The target is a bacterial peptidase M15A C-terminal domain-containing protein.

Target sequence: MPTLTYRHFRDVPESAWRWPSFSPAEIACRGTGAIKINTEAMDKLQSLRNRLGKPLIVRSAYRSPEHNRAVGGAPASMHMQGTAFDIAMSNHDPVAFEAAARAVGFLGFGFYPRSGFMHIDLGPARQ

Starting minibinder sequence: MELMSFSEFVRFFRENLGKYSGFIFSPEEERRFLLRLYSIYRALGYSIEQLESFMMDSVEEYEYRQNPDDYYYYNR

The two are predicted to dock like this:
């Protein structure tokens, strides 16, 4: 599945964006506006949204290497690959959310109740 | 635009922490955390929106590092 990279989310052509419940702006790096679109990850995120029937509030998705370093992120962070999402738990039950995310193919999970989000990711690349 | 002083930076963080998380720092922990963030802020010259995003993601990463056992993978 292709991974698409743009310098800024405003550069994403309409023809490249097939995920109706999300916008490029909310998936882009919040520090730089750069975006990496992993199409497998986005397909799964859309499936999760459809399965839950409620909006996913994306707190963090793609992080550029510069932004990841600035915020103290790990050098191998899945956020830099476009395969990780931090989703607010304000409108979801974390147990039900995790079960649904597992069902659609997310493999990595972290629940952080004090910050109020769940981290989900596709796990390390197979190759 | 003019960068905040450290005291202004601390006030901005404290006034906006509830928007980011319910995470509670000890005073020494908060000081250490904010000194690091401030050095980066001074080097990069963030706009207000960039600063809010930077602080939000930084608190999330801080909680992540404090609770490494809360992260796990399922088998593929």
């Amino acid at each position: 599945m292709p991974t698409l990279t743009y310098r800024h989310f405003r550069d994403v052509p309409e023809s490249a964006w097939r995920w109706p419940s999300f916008s490029p702006a909310e998936i882009a790096c919040r520090g730089t506006g750069a975006i990496k679109i992993n199409t497998e990850a986005m397909d799964k995120l859309q499936s999760l949204r459809n399965r839950l029937g409620k909006p996913l509030i994306v707190r963090s998705a793609y992080r550029s290497p510069e932004h990841n370093r600035a915020v103290g992120g790990a050098p191998a962070s899945m956020h830099m690959q476009g395969t990780a999402f931090d989703i607010a738990m304000s409108n979801h039950d974390p147990v039900a959310f995790e079960a649904a995310a597992r069902a659609v193919g997310f493999l990595g999970f972290g629940f952080y109740p004090r910050s109020g989000f769940m981290h989900i990711d596709l796990g390390p690349a197979r190759q | 635009m003019e960068l905040m002083s450290f005291s202004e930076f601390v006030r901005f963080f404290r006034e906006n922490l509830g928007k980011y998380s319910g995470f509670i720092f000890s005073p020494e922990e908060e000081r250490r955390f904010l000194l690091r963030l401030y050095s980066i802020y001074r080097a990069l010259g963030y706009s207000i929106e960039q600063l809010e995003s930077f602080m939000m993601d930084s608190v999330e990463e801080y909680e992540y590092r404090q609770n490494p056992d809360d992260y796990y993978y399922y088998n593929r």

Nothing here has been measured in a laboratory: all structures and all effects on binding are computed predictions.

## Design 1: F23E

True or false: the F23E variant is predicted to bind less tightly than the starting design, our first incumbent. False; predicted binding is roughly equal.

In the binder's first helix, F23 rests against target R114 and shares a backbone hydrogen bond with it. Glutamate only grazes R114, and the backbone hydrogen bonds of binder Y20 and G22 to the target also disappear. These contacts seem to contribute little. The incumbent stays.

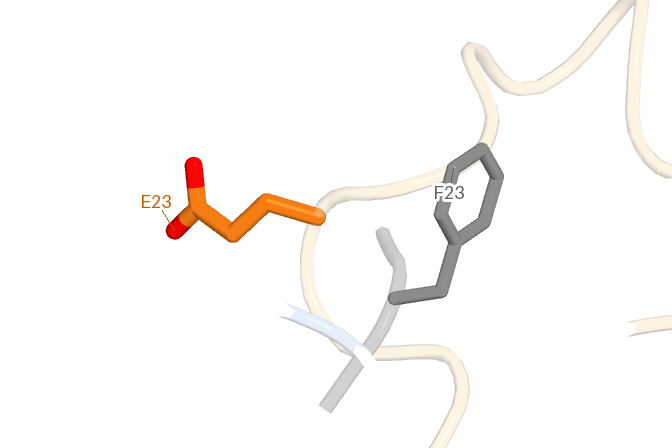
F23E, with the old binder overlaid on the new pose and no target residue near enough to draw; close-ups show old side chains in gray, new ones in orange and target residues in blue. In every panel, a dashed line is a polar contact in that particular model; the description keeps to bonds found in a majority of the models.

## Design 2: E60D

Does E60D make this a weaker binder in the model? No, predicted binding is essentially unchanged.

Binder E60, in the third helix, forms salt bridges with target R59 and R63. The shorter aspartate loses R63 but keeps R59 and the contact with target F117, while still lying near the like-charged target D86. Reaching both arginines appears unnecessary. The mutation is not kept.

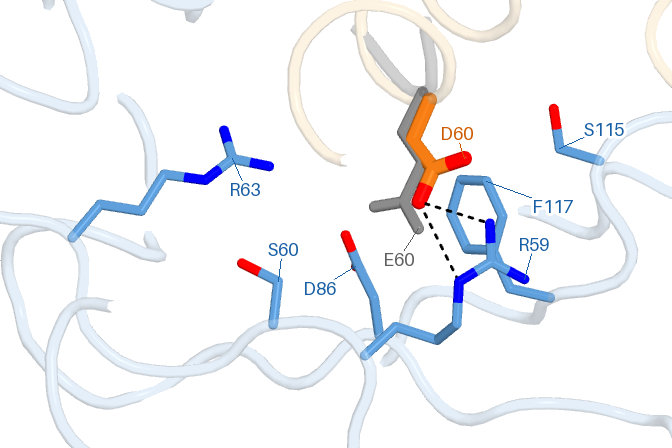
E60D among target R59, R63, D86 and F117.

## Design 3: Y64F

Is Y64F expected to strengthen the binder's hold on the target? No, binding stays roughly where it was.

Binder Y64, further along the third helix, leans on target Y112, and phenylalanine does the same. The two differ only by a hydroxyl, which seems to add little here. The incumbent keeps its tyrosine.

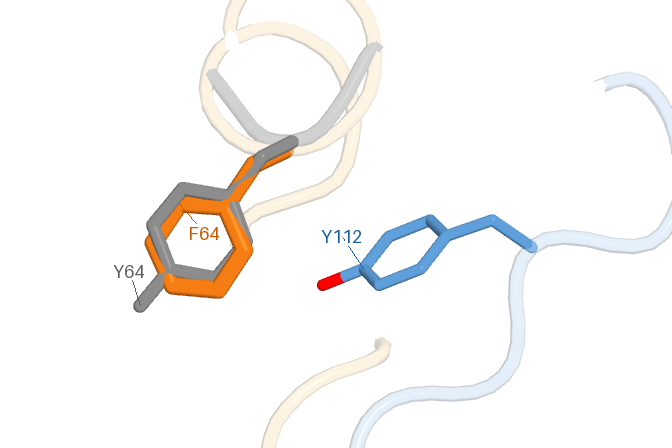
Y64F beside target Y112.

## Design 4: S58E

True or false: S58E lowers predicted affinity relative to the incumbent. True, and by a large margin.

The small S58 of the binder's third helix sits against target V71. With glutamate, the model cannot place the binder reliably, so there are no new contacts to interpret. A long, charged side chain may fit poorly against this nonpolar neighbor. Serine stays.

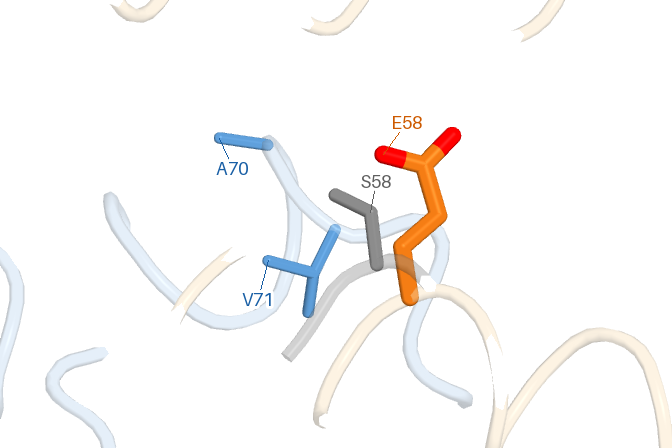
S58E near target A70 and V71.

## Design 5: S58V

Does S58V weaken the binder in the prediction? Yes, it is much weaker.

Valine might seem a natural partner for target V71, yet the binding pose again becomes uncertain. Since charged and nonpolar replacements both do badly, and both are larger than serine, limited room is a plausible cause. Valine's branching also suits helices poorly. The mutation is discarded.

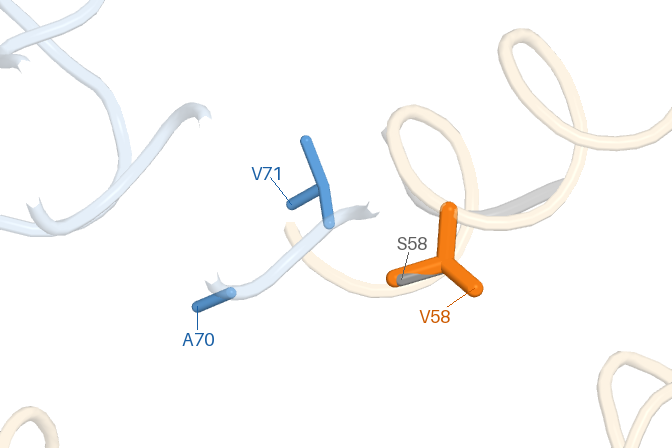
S58V near target A70 and V71.

## Design 6: F54T

Does F54T strengthen the modelled grip on the target? No, binding gets weaker.

From the binder's third helix, F54 covers A70 and V71 on a target helix. The smaller, more polar threonine only brushes them and target H67. Binder E60 also loses its salt bridge to target R63. Poorer coverage of a nonpolar patch probably explains the decline, and F54 is retained.

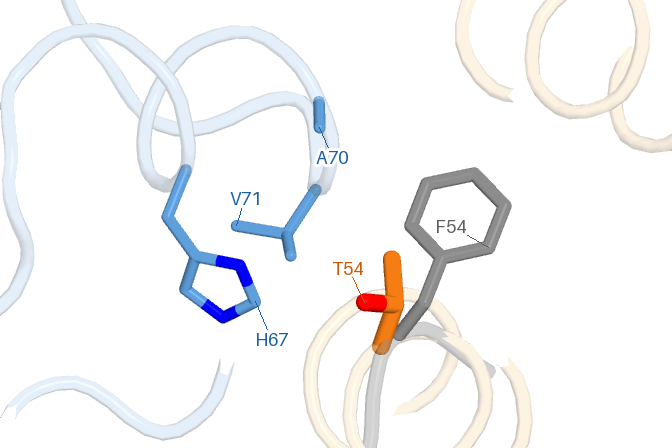
F54T facing target H67, A70 and V71.

## Design 7: D57G

True or false: the D57G variant is computed to bind less tightly than the incumbent. True, it binds less tightly.

Binder D57, in the middle of the third helix, makes a salt bridge with target R63, hydrogen-bonds to H67 and touches V71. Glycine has no side chain for these jobs and tends to loosen helices. Either could matter, but the variant's pose is too uncertain to tell. D57 stays.

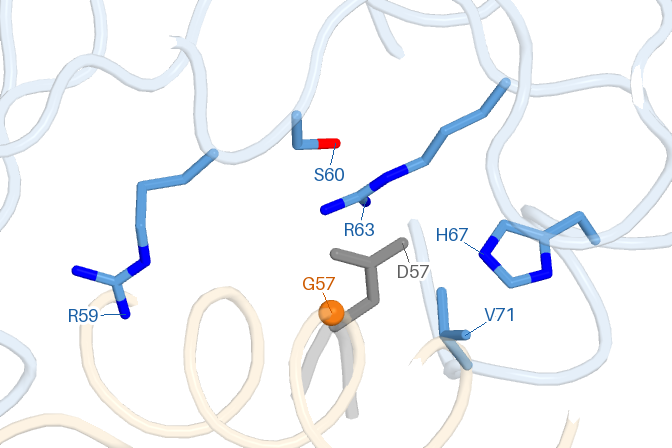
D57G overlaid on the earlier design's pose, with target R59, S60, R63, H67 and V71.

## Design 8: Y73I

Is the binder predicted to be weaker with Y73I? No, it binds about as well.

Y73, on the binder's strand, lies across target G108, G123 and P124, which isoleucine hardly reaches. Its neighbors adjust: binder Y72 gains a hydrogen bond to target R102, while binder Y74 loses one to target E98. The ring at 73 seems dispensable, but with no gain the incumbent stands.

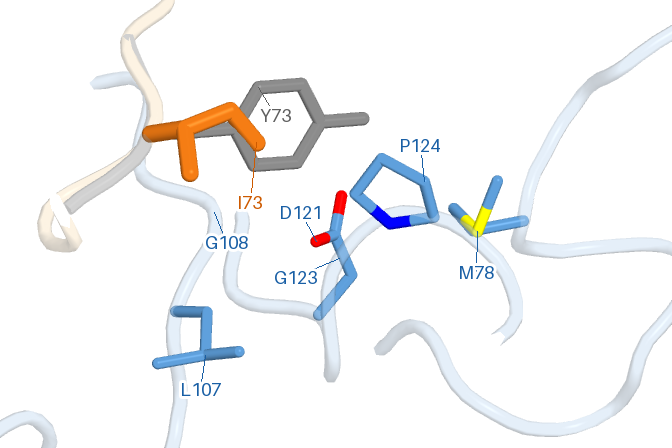
Y73I near target L107, G108, G123 and P124.

## Design 9: Y71D

Does Y71D tighten predicted binding? No, it weakens it.

Y71, on the same binder strand, nestles against target G108, F109, H119 and D121 and hydrogen-bonds to D121. Aspartate exchanges all this for a hydrogen bond to target Y112. Binder R76 gains a salt bridge to target D86, but binder E60 loses its bridge to R63. A small acid probably cannot replace the broad ring, especially near the acidic D121. Y71 remains.

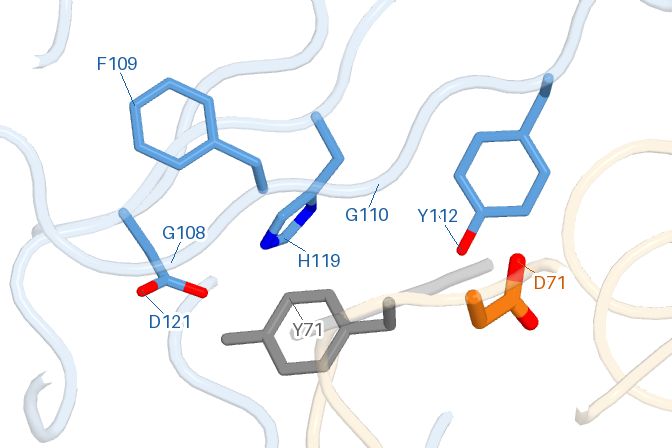
Y71D with target G108, F109, Y112, H119 and D121.

## Design 10: R65K

True or false: R65K leaves the binder with a looser predicted hold than the incumbent has. False; the two are about level.

Binder R65, near the end of the third helix, donates a hydrogen bond to the backbone of target G72. Lysine preserves both that bond and the positive charge, consistent with the similar result. It is not adopted.

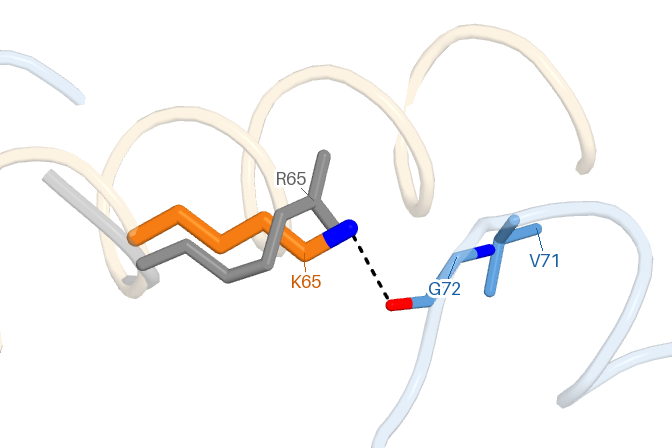
R65K beside target V71 and G72.

## Design 11: R65N

Does R65N make for a weaker binder in the model? No, there is little change.

The shorter, neutral asparagine scarcely reaches target G72, and the hydrogen bond is gone. A few contacts elsewhere also lapse, including binder E60's salt bridge to target R63. Neither the G72 bond nor a positive charge at 65 appears essential. The incumbent is unchanged.

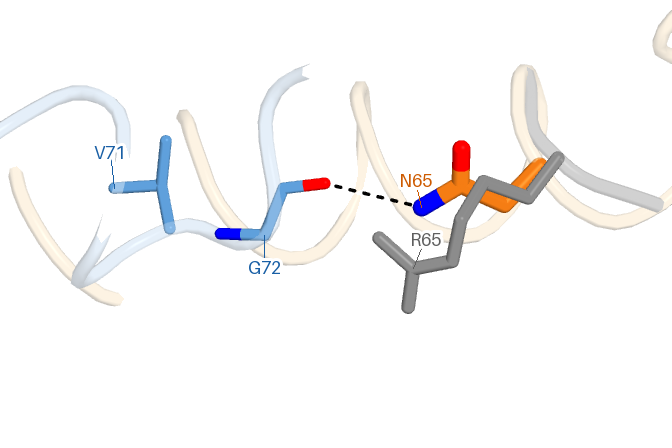
R65N beside target V71 and G72.

## Design 12: F54Y

Is F54Y expected to improve binding? No, binding weakens.

Tyrosine covers target A70 and V71 as phenylalanine does, so the local contacts do not explain the drop. Farther away, binder Y20 and Y74 lose hydrogen bonds, but both also vanish with R65N at no clear cost. Since threonine is weaker too, this spot may prefer a large side chain with no polar group. Phenylalanine stays.

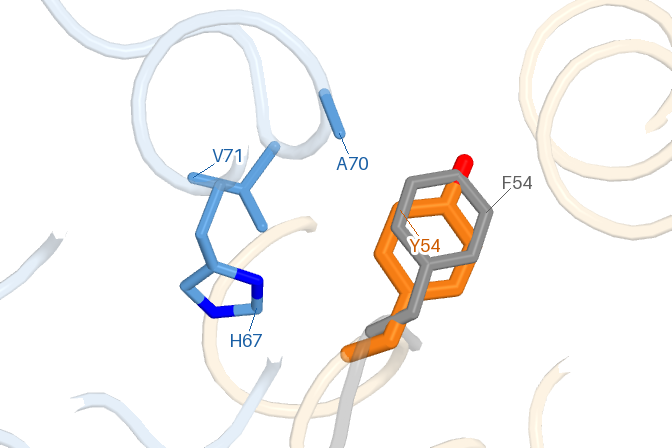
F54Y facing target H67, A70 and V71.

## Design 13: R36Y

True or false: R36Y is predicted to bind less tightly than the incumbent. True, binding is weaker.

R36 reaches from the binder's second helix to hydrogen-bond with the backbone of target A70. Tyrosine makes no lasting contact with the target. Arginine's long, flexible side chain is well suited to finding backbone carbonyls, and losing that tether is a likely cause. R36 is kept.

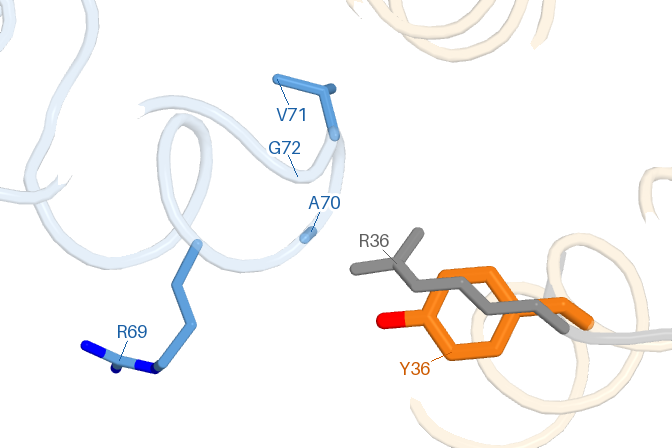
R36Y near target R69, A70, V71 and G72.

## Design 14: E63D

Does E63D make this a weaker binder by prediction? No, a stronger one.

Binder E63, in the third helix, touches target Y112, forms a salt bridge with R114 and hydrogen-bonds to the side chain and backbone of S115. Aspartate keeps all of these and also fits snugly against S115.

Around it, binder Y20 settles against target S115, and binder I24 and N67 against R114, while binder Y20, G22 and F23 give up their backbone hydrogen bonds. The shorter acid may draw this target loop closer, with less side-chain flexibility to lose on binding. E63D is carried forward in the new incumbent.

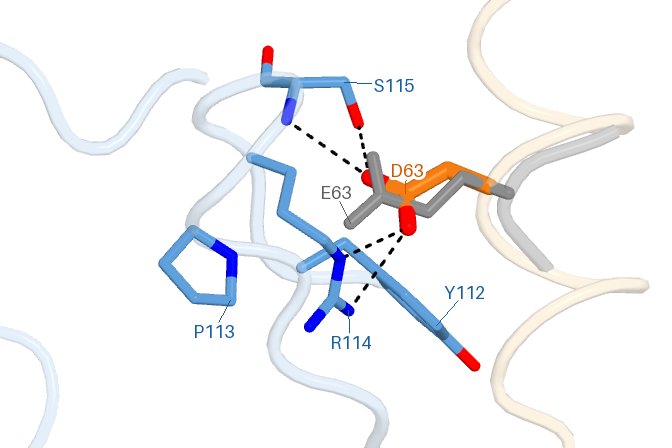
E63D against target Y112, P113, R114 and S115.

## Design 15: Y64K

Does Y64K strengthen the new incumbent's computed hold on the target? Yes, greatly.

Binder Y64 touches only target Y112. Lysine keeps that contact, extends along F117 and H119, hydrogen-bonds to H79 and H119, and forms a salt bridge with D86. Its slender hydrocarbon stem can slip past the rings and deliver a positive amine to the histidines and aspartate, which neither tyrosine nor phenylalanine can do.

This fit apparently outweighs the like charges now close together: binder K64 with target R63, and binder E61 with target D86. The incumbent now carries E63D and Y64K.

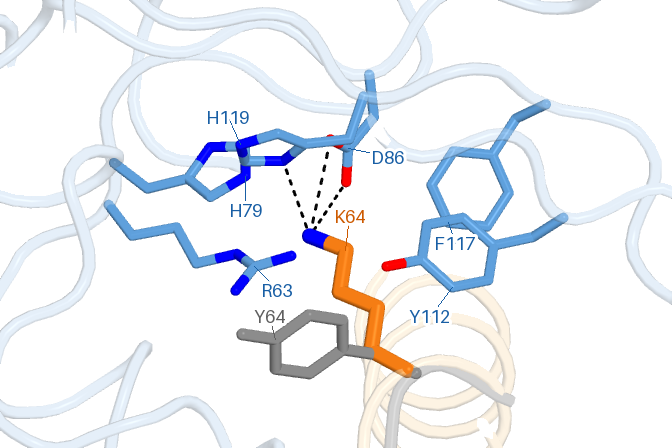
Y64K among target R63, H79, D86, Y112, F117 and H119.

## Design 16: Q66N

True or false: Q66N reduces predicted affinity compared with the incumbent. False; it is about the same.

Neither glutamine nor asparagine at this position, at the end of the binder's third helix, contacts the target consistently. Shortening a polar side chain that has no partner would be expected to matter little. Q66 stays.

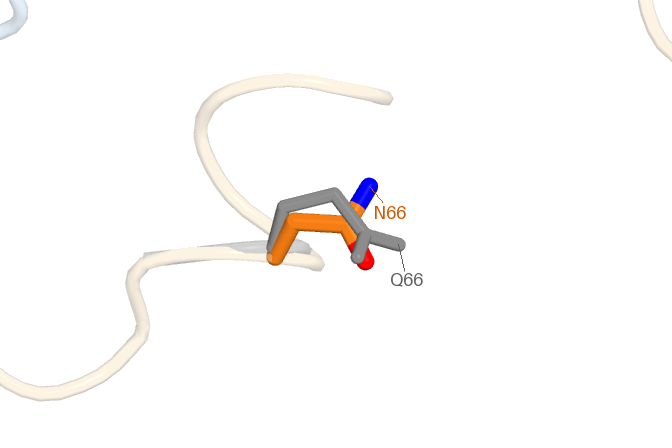
Q66N, with no target residue close enough to be drawn.

## Design 17: K64W

Is the K64W variant a weaker binder in the model? Yes, far weaker.

Tryptophan still touches target Y112, F117 and H119, but loses lysine's hydrogen bonds to H79 and H119 and its salt bridge to D86. Because the nonpolar contacts survive, the comparison suggests that lysine's advantage lies mainly in its charged tip, though tryptophan's bulk may also hurt. K64 is retained.

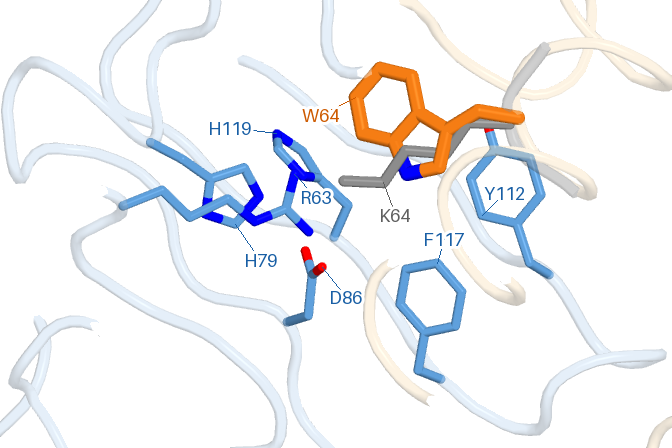
K64W among target R63, H79, D86, Y112, F117 and H119.

## Design 18: R65E

Does R65E strengthen predicted binding? No, it stays near the incumbent's level.

Glutamate reverses the charge, loses the hydrogen bond to target G72 and finds no stable partner. Together with the lysine and asparagine results, this suggests that binder position 65 contributes little, despite lying next to K64. The mutation is not kept.

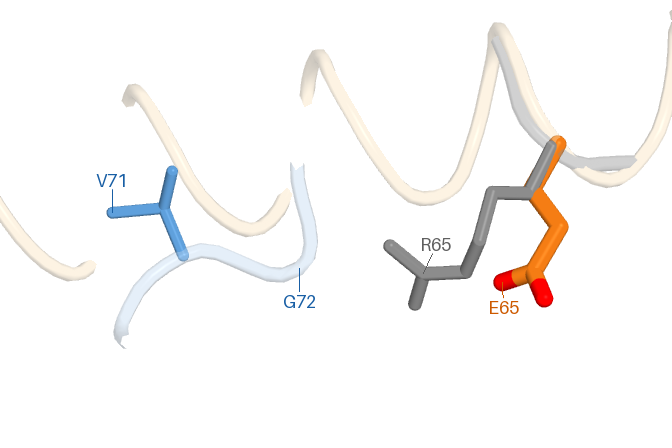
R65E beside target V71 and G72.

## Design 19: M56Q

True or false: the M56Q variant is modelled to bind less tightly than the incumbent. False; binding is comparable.

M56, in the binder's third helix, lies against target R59. The more polar glutamine makes only glancing contact, and binder I24 loses touch with target S115. Both contacts seem minor, and the incumbent stays.

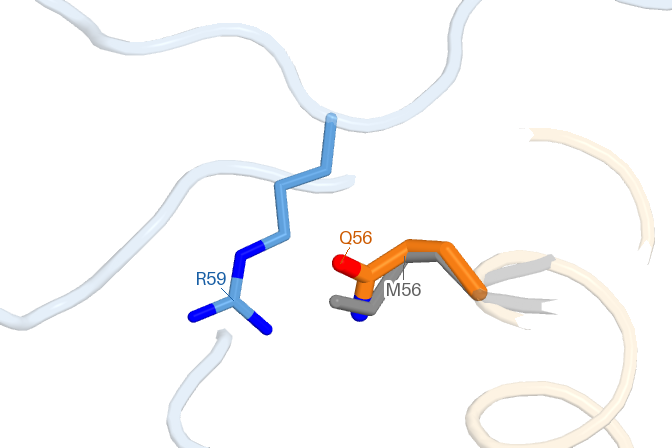
M56Q beside target R59.

## What the predictions favor

The best design overall carries E63D and Y64K. It is predicted to bind far better than the starting design, with a confidently modelled interface.

Final sequence: MELMSFSEFVRFFRENLGKYSGFIFSPEEERRFLLRLYSIYRALGYSIEQLESFMMDSVEEYDKRQNPDDYYYYNR

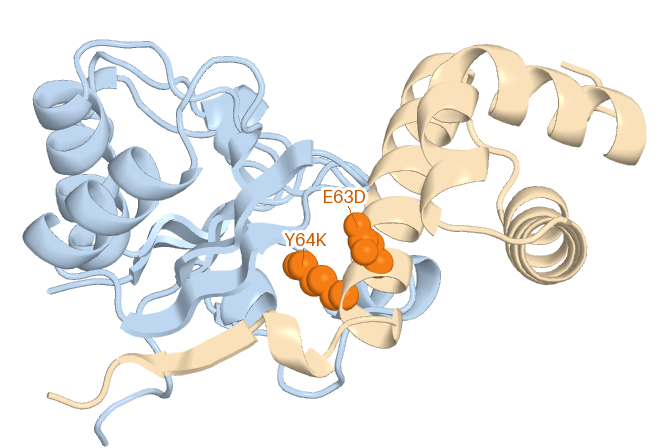
The whole final complex, with the target in pale blue, the binder in pale orange and the side chains that differ from the start as orange spheres.

The predictions favor lysine at binder position 64 above all, reaching target H79, D86 and H119 where aromatic side chains miss the polar contacts. Beside it, they favor a short acid at 63 to engage target R114 and S115.

Along the target helix bearing H67, A70 and V71, the preferred binder residues are phenylalanine at 54, aspartate at 57, a small serine at 58 and arginine at 36 for backbone hydrogen bonding. On the binder's strand, tyrosine at 71 suits the surface around target F109, H119 and D121. Binder Y72 and Y74 make backbone hydrogen bonds to target F109 and L107, though neither is tested by mutation.

Binder positions 23, 56, 65, 66 and 73 tolerate the replacements tried, and 60 accepts either acid. The predictions argue against larger side chains at 58, hydroxyl-bearing ones at 54, glycine at 57, tyrosine at 36, aspartate at 71 and an aromatic ring in place of the lysine at 64.